The target is an EthD family reductase from Actinomycetota.

Target sequence: MIKTVTLLARRPDLTSEQFHDHWKNVHAPLVLAMSRVRRYVQCRPLVVPGREAPCDGVAEVWYDSVEDFLATADSPEYERLLDDEKNFMGAKTQDSVFVIVEEDEILAG

Starting antibody Fv, numbered sequentially along each chain: VH: EVKLEESGAELVRPGASVTLSCAASGYTFTNDTVHWVKQPPVGGLEWIGTLNLRFGLTAYNQNFKGRATLTADKSSSTAYMELRSLTSEDSAVYYCTRLGRYSSSDYYYKVTEYWGQGTSVTVSS VL: DIQMTQSPSSLSASLGGKVTITCQSSQDIEGYLGWYQHKPGKGPRLLIHYTSSLQPDIPSRFSGSGSGRDYSFSISNLEPEDTATYYCLQRNVFPRTFGAGTKLELK

The two are predicted to dock like this:
């Protein structure tokens, strides 16, 4: 079981509300169309006084293996997902955060 | 015009290593995927492995795991395959390919797929 | 690993005729199967992707069908240039696996 973690930035011309609405109601169904996805979580940053959030959202996606993620990335469903990113996400930079991880569950729950 | 240009024929001894190259032009290489395929003199095509440049990840056929290494140089748009510990069974034509992917503008209509011309490797004593 | 059982291993056929080649996968591949033509001295050429979707430059006398684990490929109105080896390739999972190939010769 592996997980991808992506920090999302909204397209500058969208409000936070427009970004999250598109992400949840338009983009999420495209993720669910990918048959190898085992779990999908959208994380919305809380407003914390005195602490500026580094992103507008965090996407967590689980797959059984790296090979399943690669097979997903090489699929027509993934192309549709990438095409939709232009509708709500800002331009990615060299510093954009994307990581593939294994989880060590230290405490269940 | 899209082109995958492979390196020239190789004659090598058993136990040696060889590195084959595949230079891409006419499309965006840096975020795409390259596959390598073996065509032996007798028998059918065999997938060797995949390098996904977008995520920097590889997958290998178990028959080649530990003997094949896939790399790329994004600045020259060139993919490489190193094969180690060669035997006569490795004598084959080796293709690099961008196996069929849907473009973002050609959803289920058109799969863009390109193959190199092949590199002949002969392993003999 | 998904095994692809391709039949027949070879065919002889007459010009203007029709041939059918089959591939059976060891698991459901959800239609992620392509058909390839391979001629000596050239790289393989994709004819059909996703079971039945014909590439734009490929004549309509080539066709594909199937679902689940059972897939078929046909060539009608055979022409001399159709002499080649044909392969199926599954792209549902890694490792990517080819069928063993079908060598087509025209009489």
């Amino acid at each position: 079981m592996i997980k991808t973690v992506t920090l999302l930035a909204r397209r500058p011309d969208l409000t936070s509300e427009q970004f999250h609405d598109h992400w949840k109601n338009v983009h999420a169904p495209l993720v669910l169309a990918m048959s190898r996805v085992r779990r999908y979580v959208q994380c919305r940053p809380l407003v914390v006084p005195g602490r500026e959030a580094p992103c507008d959202g965090v996407a967590e996606v689980w797959y059984d293996s790296v090979e399943d993620f690669l097979a997903t990335a090489d699929s027509p469903e993934y192309e549709r997902l990438l095409d939709d990113e232009k509708n709500f996400m800002g331009a990615k930079t060299q510093d954009s955060v994307f990581v593939i991880v294994e989880e060590d569950e230290i405490l269940a729950g | 015009e899209v082109k995958l240009e492979e390196s020239g024929a190789e004659l090598v001894r058993p136990g040696a290593s060889v590195t084959l190259s595949c230079a891409a032009s006419g499309y965006t290489f840096t975020n795409d995927t390259v596959h390598w395929v073996k065509q032996p003199p007798v028998g059918g095509l065999e997938w060797i492995g995949t390098l996904n440049l977008r995520f920097g990840l590889t997958a290998y056929n178990q028959n080649f795991k530990g003997r094949a290494t896939l790399t790329a140089d994004k600045s020259s748009s060139t993919a490489y395959m190193e094969l180690r510990s060669l035997t006569s069974e490795d004598s084959a034509v080796y293709y690099c390919t961008r196996l069929g992917r849907y473009s973002s503008s050609d959803y289920y209509y058109k799969v863009t797929e390109y193959w190199g011309q092949g590199t002949s490797v002969t392993v003999s004593s | 690993d998904i095994q692809m059982t391709q039949s027949p291993s070879s065919l002889s056929a007459s010009l203007g005729g029709k041939v059918t080649i089959t591939c059976q996968s060891s698991q459901d591949i959800e239609g992620y199967l392509g058909w390839y033509q391979h001629k000596p001295g050239k790289g393989p050429r994709l004819l059909i992707h996703y079971t039945s979707s014909l590439q734009p430059d490929i004549p309509s006398r080539f066709s594909g069908s199937g679902s689940g684990r059972d897939y078929s490929f046909s060539i009608s109105n055979l022409e001399p240039e159709d002499t080649a080896t044909y392969y199926c390739l599954q792209r549902n999972v890694f490792p990517r696996t080819f069928g063993a190939g079908t060598k087509l010769e025209l009489k």

Every structure and effect on binding described here is a computed prediction, not a measurement.

## Mutant 1

The complex formed by the target and the binder bearing heavy S103V, light Y32H and light F94L is predicted to be tighter than the starting one. In CDR-L1, H32 keeps the tyrosine's hydrogen bond to target E77 and also lies against it. In CDR-L3, L94 only grazes target E67, L70 and A71, where phenylalanine sat snugly. Heavy V103 loses serine's faint contact with target E79, and light R91 loses its salt bridge to target D74. These mostly reduced contacts do not explain the gain. This mutant becomes the current lead.

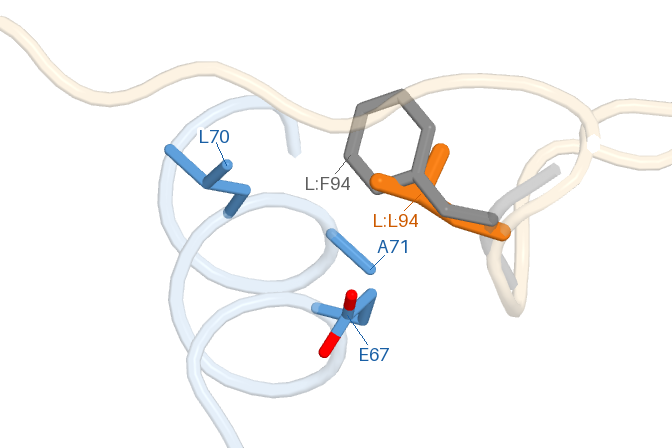
Light F94L beside target E67, L70 and A71, with the old side chain gray, the new one orange and target residues blue. Here and below, any dashes link polar atoms that lie close in one sampled model; the text follows the consensus of the predictions, so the two can differ.

## Mutant 2

The predicted verdict on heavy F55V, Y107V and Y108L is greatly reduced binding. In CDR-H2, F55 rests against target F69, F98 and I100, but valine no longer reaches F69. The binder shifts, and heavy L57 loses target F69 and L70. Positions 107 and 108 make no lasting contact before or after, so the likeliest cause is an underfilled hydrophobic patch. The current lead stays.

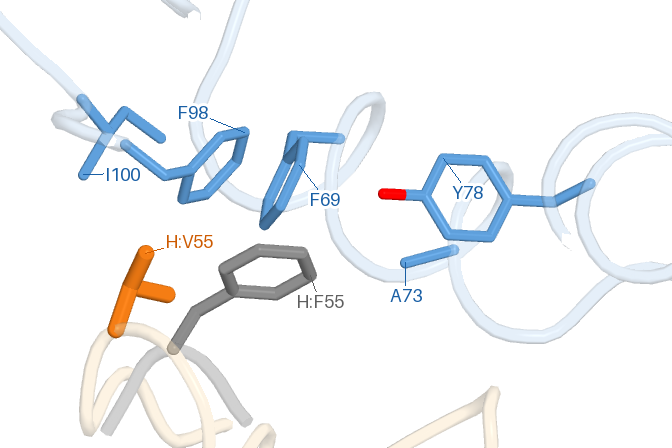
Heavy F55V with target F69, A73, Y78, F98 and I100.

## Mutant 3

Let's talk about heavy T33A and Y109F. Together they make little difference to predicted binding. In CDR-H1, alanine gives up threonine's hydrogen bond to target D74. In CDR-H3, residue 109 trades target E79 for P76 and R80, while heavy Y102 gains contact with P76 and E79. Losses and gains may cancel, and neither substitution is kept.

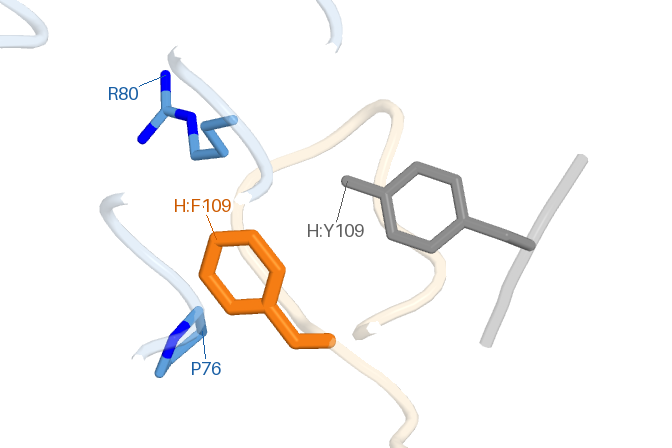
Heavy Y109F near target P76 and R80, with the old binder laid onto the new pose.

## Mutant 4

Introducing heavy T58P, D106E and Y107R is expected to lower binding sharply. T58 only brushes target V66 and L70, and the other two positions have no regular partner. The mutant cannot be placed reliably on the target, so its contacts are unknown. Proline restricts the backbone and might distort CDR-H2 beside L57. The current lead stands.

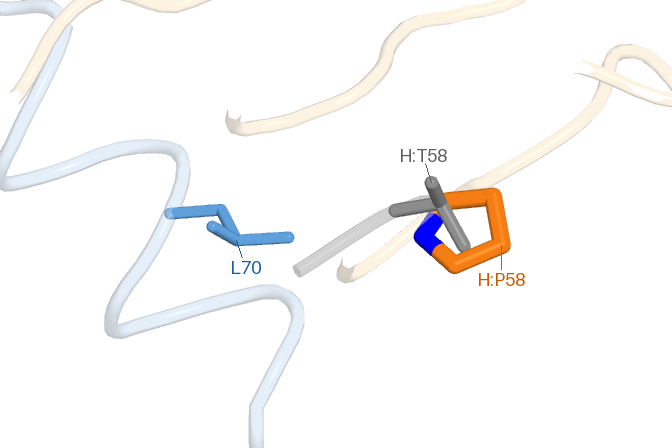
Heavy T58P near target L70.

## Mutant 5

The binder is changed by heavy L57M and light V93I. What follows for predicted binding is severe impairment. Heavy L57 nestles among target V66, F69, L70 and I100, whereas light V93 merely skims target R36 and A71. No dependable binding geometry emerges for the mutant. Flexible methionine may fit the hydrophobic patch less well than leucine, though V93I could contribute. Both are dropped.

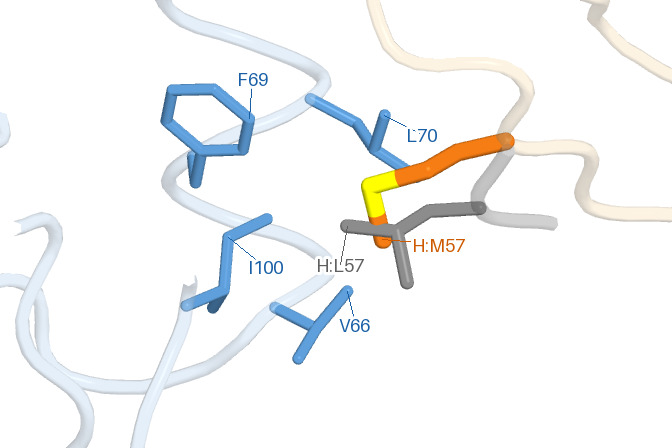
Heavy L57M with target V66, F69, L70 and I100.

## Mutant 6

Here heavy T33I and light N92V raise predicted binding. Heavy I33 stays against target D74 but cannot form threonine's hydrogen bond. Light V92, like asparagine, only grazes target R36 and A71. The contacts offer no clear reason for the gain, but suggest that this hydrogen bond is dispensable. The mutant becomes the current lead.

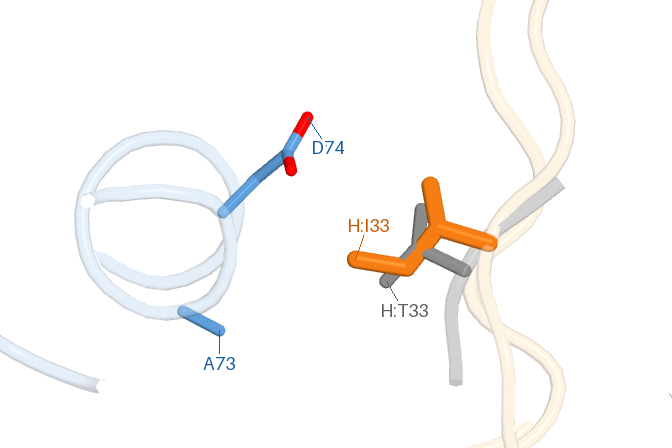
Heavy T33I beside target A73 and D74.

## Mutant 7

The complex formed with the binder bearing heavy G56D, R101Y and Y109V is predicted to be about as tight as with the current lead. None of the three original residues holds a persistent contact in that lead. Y101 now lies along target S75, P76 and E79, and V109 meets target R80, while D56 finds no partner. The added contacts bring no net benefit, so the current lead remains.

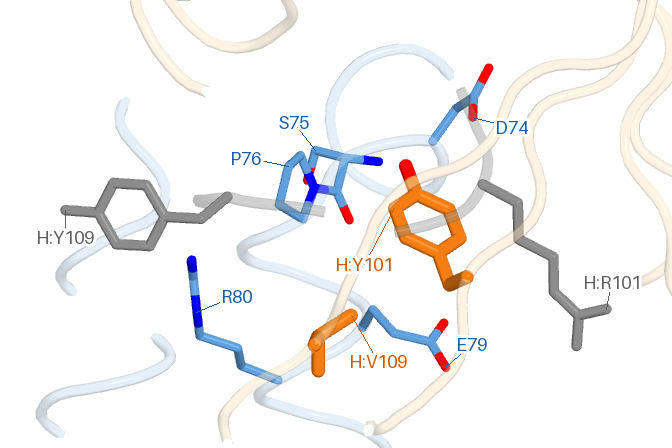
Heavy R101Y and Y109V near target D74, S75, P76, E79 and R80, with the old binder laid onto the new pose.

## Mutant 8

The predicted verdict on heavy I33T, F55Y and Y108Q is essentially unchanged binding. T33 regains its hydrogen bond to target D74. Y55 keeps target F69 and F98, loses I100 and hydrogen-bonds to Y78. Q108 gives up the tyrosine's contacts with target P76 and R80. Position 55 appears to tolerate another aromatic ring, but nothing is carried forward.

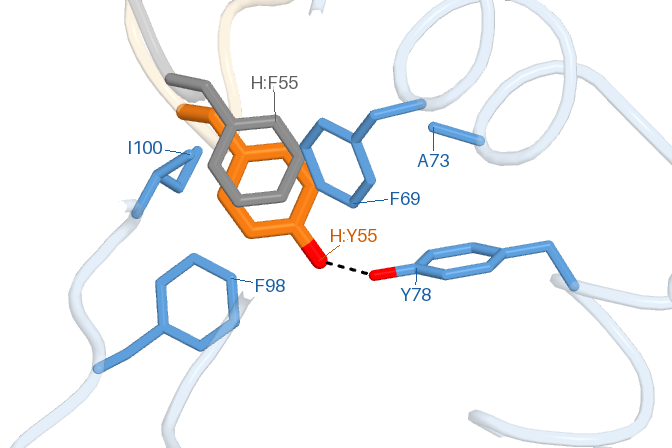
Heavy F55Y with target F69, A73, Y78, F98 and I100.

## Mutant 9

Let's talk about heavy I33T and Y107G. They are predicted to hurt binding. T33 again hydrogen-bonds to target D74, while glycine removes the ring that lay against target E79. Glycine may also loosen CDR-H3, although the reversion at 33 could share the blame. The current lead is retained.

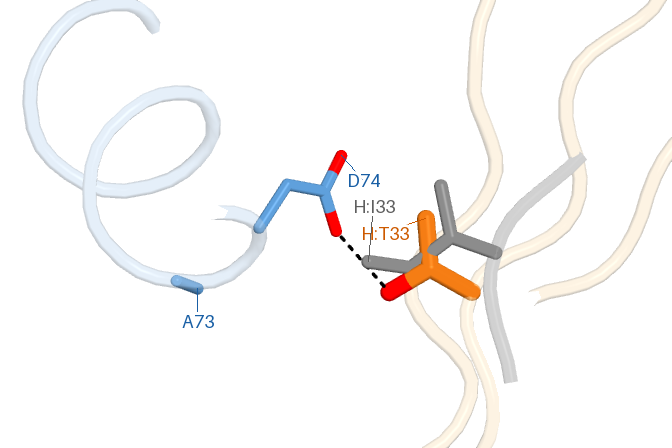
Heavy I33T beside target A73 and D74.

## Mutant 10

Introducing heavy R101Y and Y109V is expected to raise binding. Where arginine had no lasting partner, Y101 hydrogen-bonds to both the backbone and side chain of target D74 and lies along S75, P76 and E79. Tyrosine suits this stretch because it combines a broad ring with a polar tip. V109, also at a previously unengaged position, covers target P76, E79 and R80. Heavy F55 gains target A73 and Y78, and heavy V103 reaches target D83.

Mutant 7 differs only by heavy G56D, so that aspartate apparently cancels the pair's benefit, perhaps by altering the shape of CDR-H2. Mutant 10 becomes the current lead.

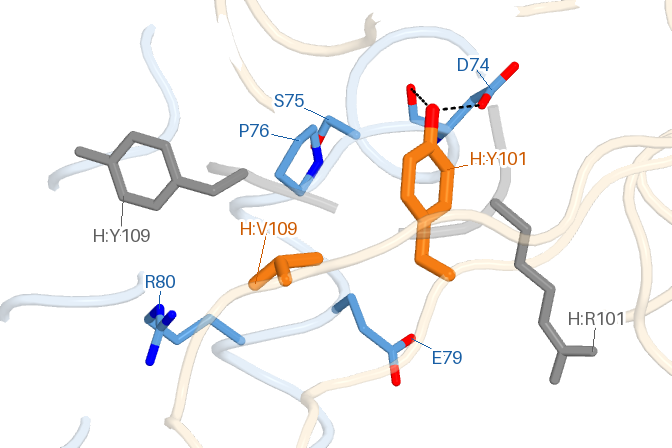
Heavy R101Y and Y109V with target D74, S75, P76, E79 and R80.

## Mutant 11

The binder is changed by heavy I33T, heavy L99R and light S53K. What follows for predicted binding is a large impairment. Heavy L99 hardly reaches target D74, whereas arginine forms salt bridges to D74 and E79. Heavy T33 stays against D74, and light 53 remains unengaged. However, heavy Y101 loses its hydrogen bonds to D74, and heavy F55 loses target A73. Arginine may displace a better arrangement despite its complementary charge. The current lead stays.

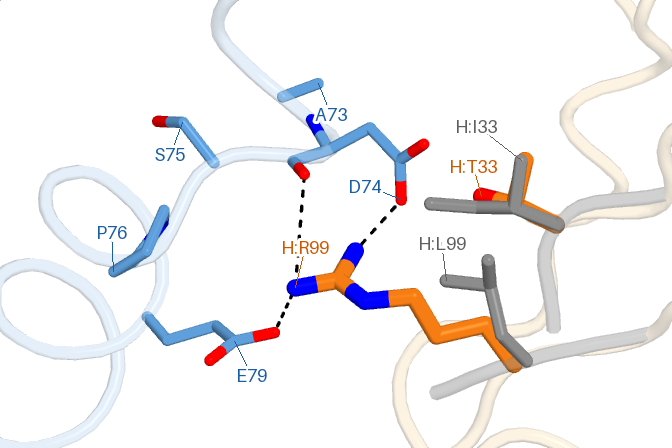
Heavy L99R and I33T with target A73, D74, S75, P76 and E79.

## Mutant 12

Here heavy V103R and light R96W lower predicted binding. Heavy R103 loses valine's contact with target D83. Light W96, being uncharged, cannot keep arginine's salt bridge to target D74. Light R91 forms one instead, but heavy Y101 loses its hydrogen bonds there. A disturbed network around D74 is a plausible cause, and neither substitution is kept.

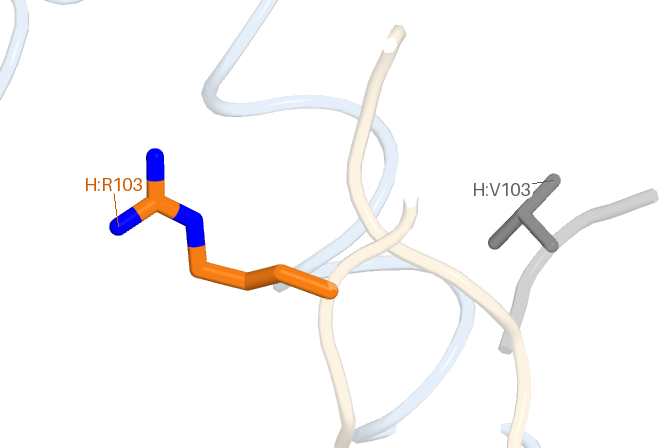
Heavy V103R, with the old binder laid onto the new pose and no target residue close enough to draw.

## Mutant 13

The complex formed with the binder bearing heavy Y101Q and Y102K is predicted to be looser than with the current lead. Q101 only brushes target E79 and L82, giving up the tyrosine's hold on D74, S75 and P76. K102 loses a marginal contact with E79. The missing ring and hydrogen bonds at 101 probably matter more. The current lead stands.

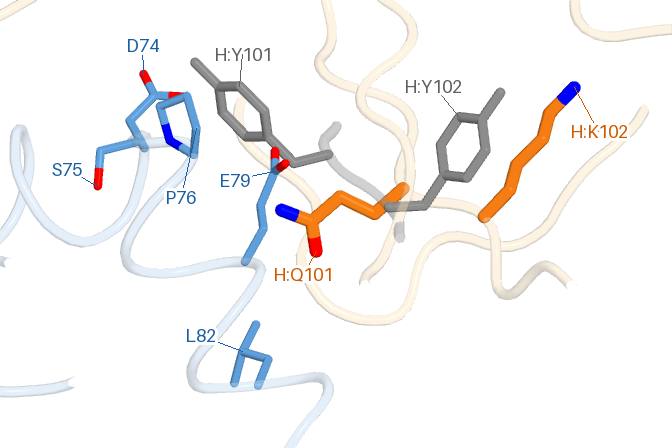
Heavy Y101Q and Y102K with target D74, S75, P76, E79 and L82.

## Mutant 14

The predicted verdict on heavy F55D and light R96K is greatly reduced binding. In the current lead, heavy F55 sits among target F69, A73, Y78, F98 and I100, and light R96 pairs with target D74. The mutant has no trustworthy modelled placement. Lysine preserves the positive charge, so the stronger suspect is aspartate, which is costly to bury among nonpolar groups. Both are dropped.

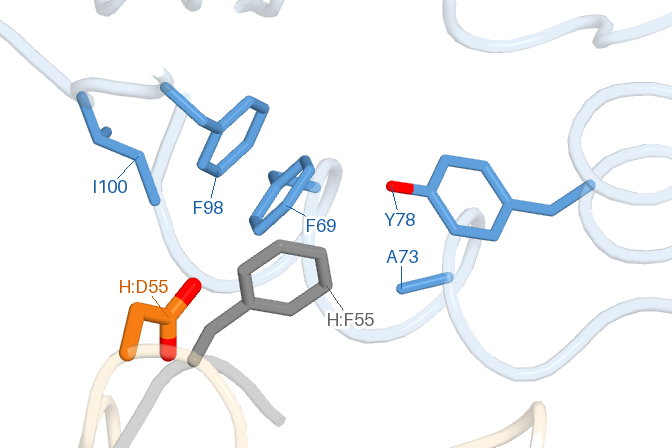
Heavy F55D with target F69, A73, Y78, F98 and I100.

## Mutant 15

Let's talk about heavy L57I and Y101N. They are predicted to hurt binding badly. I57 keeps leucine's contacts with target F69 and L70. N101 hydrogen-bonds to target E79 but loses D74, S75 and P76, and light H32 loses its bond to target E77. As with glutamine, an amide seems a poor replacement for the tyrosine, though L57I may add to the loss. The current lead is unchanged.

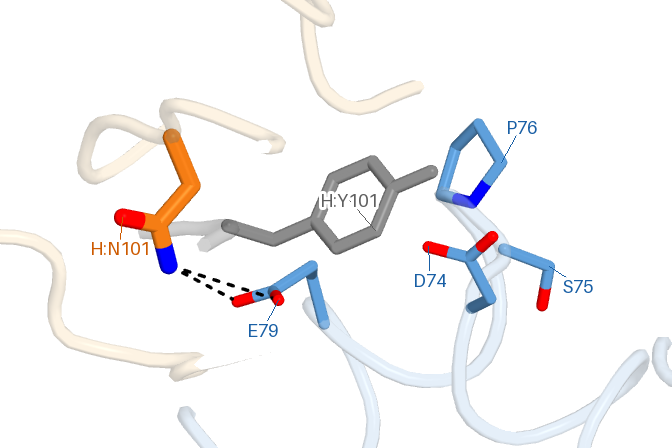
Heavy Y101N with target D74, S75, P76 and E79.

## What the predictions favor

Mutant 10 is the best design overall, with a confidently modelled interface and far better predicted binding than the start. It carries heavy T33I, R101Y, S103V and Y109V, and light Y32H, N92V and F94L.

Final sequence: VH: EVKLEESGAELVRPGASVTLSCAASGYTFTNDIVHWVKQPPVGGLEWIGTLNLRFGLTAYNQNFKGRATLTADKSSSTAYMELRSLTSEDSAVYYCTRLGYYVSSDYYVKVTEYWGQGTSVTVSS VL: DIQMTQSPSSLSASLGGKVTITCQSSQDIEGHLGWYQHKPGKGPRLLIHYTSSLQPDIPSRFSGSGSGRDYSFSISNLEPEDTATYYCLQRVVLPRTFGAGTKLELK

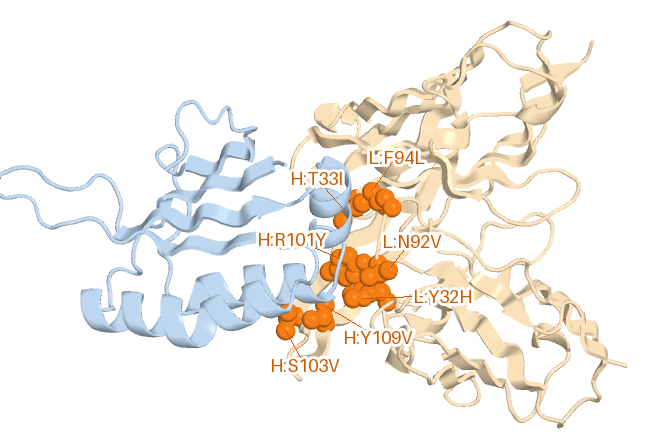
The whole final complex, with the target pale blue, the binder pale orange and side chains that differ from the start as orange spheres.

The predictions favor an aromatic ring at heavy 55 and leucine at heavy 57, covering the hydrophobic patch around target F69, L70, F98 and I100. At target D74, they favor hydrogen bonds from heavy Y101 and H35, a salt bridge from light R96, and nonpolar heavy I33 alongside. Along the target helix from P76 to D83, they favor the ring of heavy Y101 and compact valines at heavy 103 and 109, with light H32 and Y50 hydrogen-bonding to target E77.

They disfavor small or charged residues at heavy 55, aspartate at heavy 56 and amides at heavy 101. Although this face of the target is acidic, every mutant that adds a positive charge is predicted to bind worse. Most of these preferences are inferred from combined substitutions, but together they favor a close fit that preserves the network around target D74 over extra charge pairing.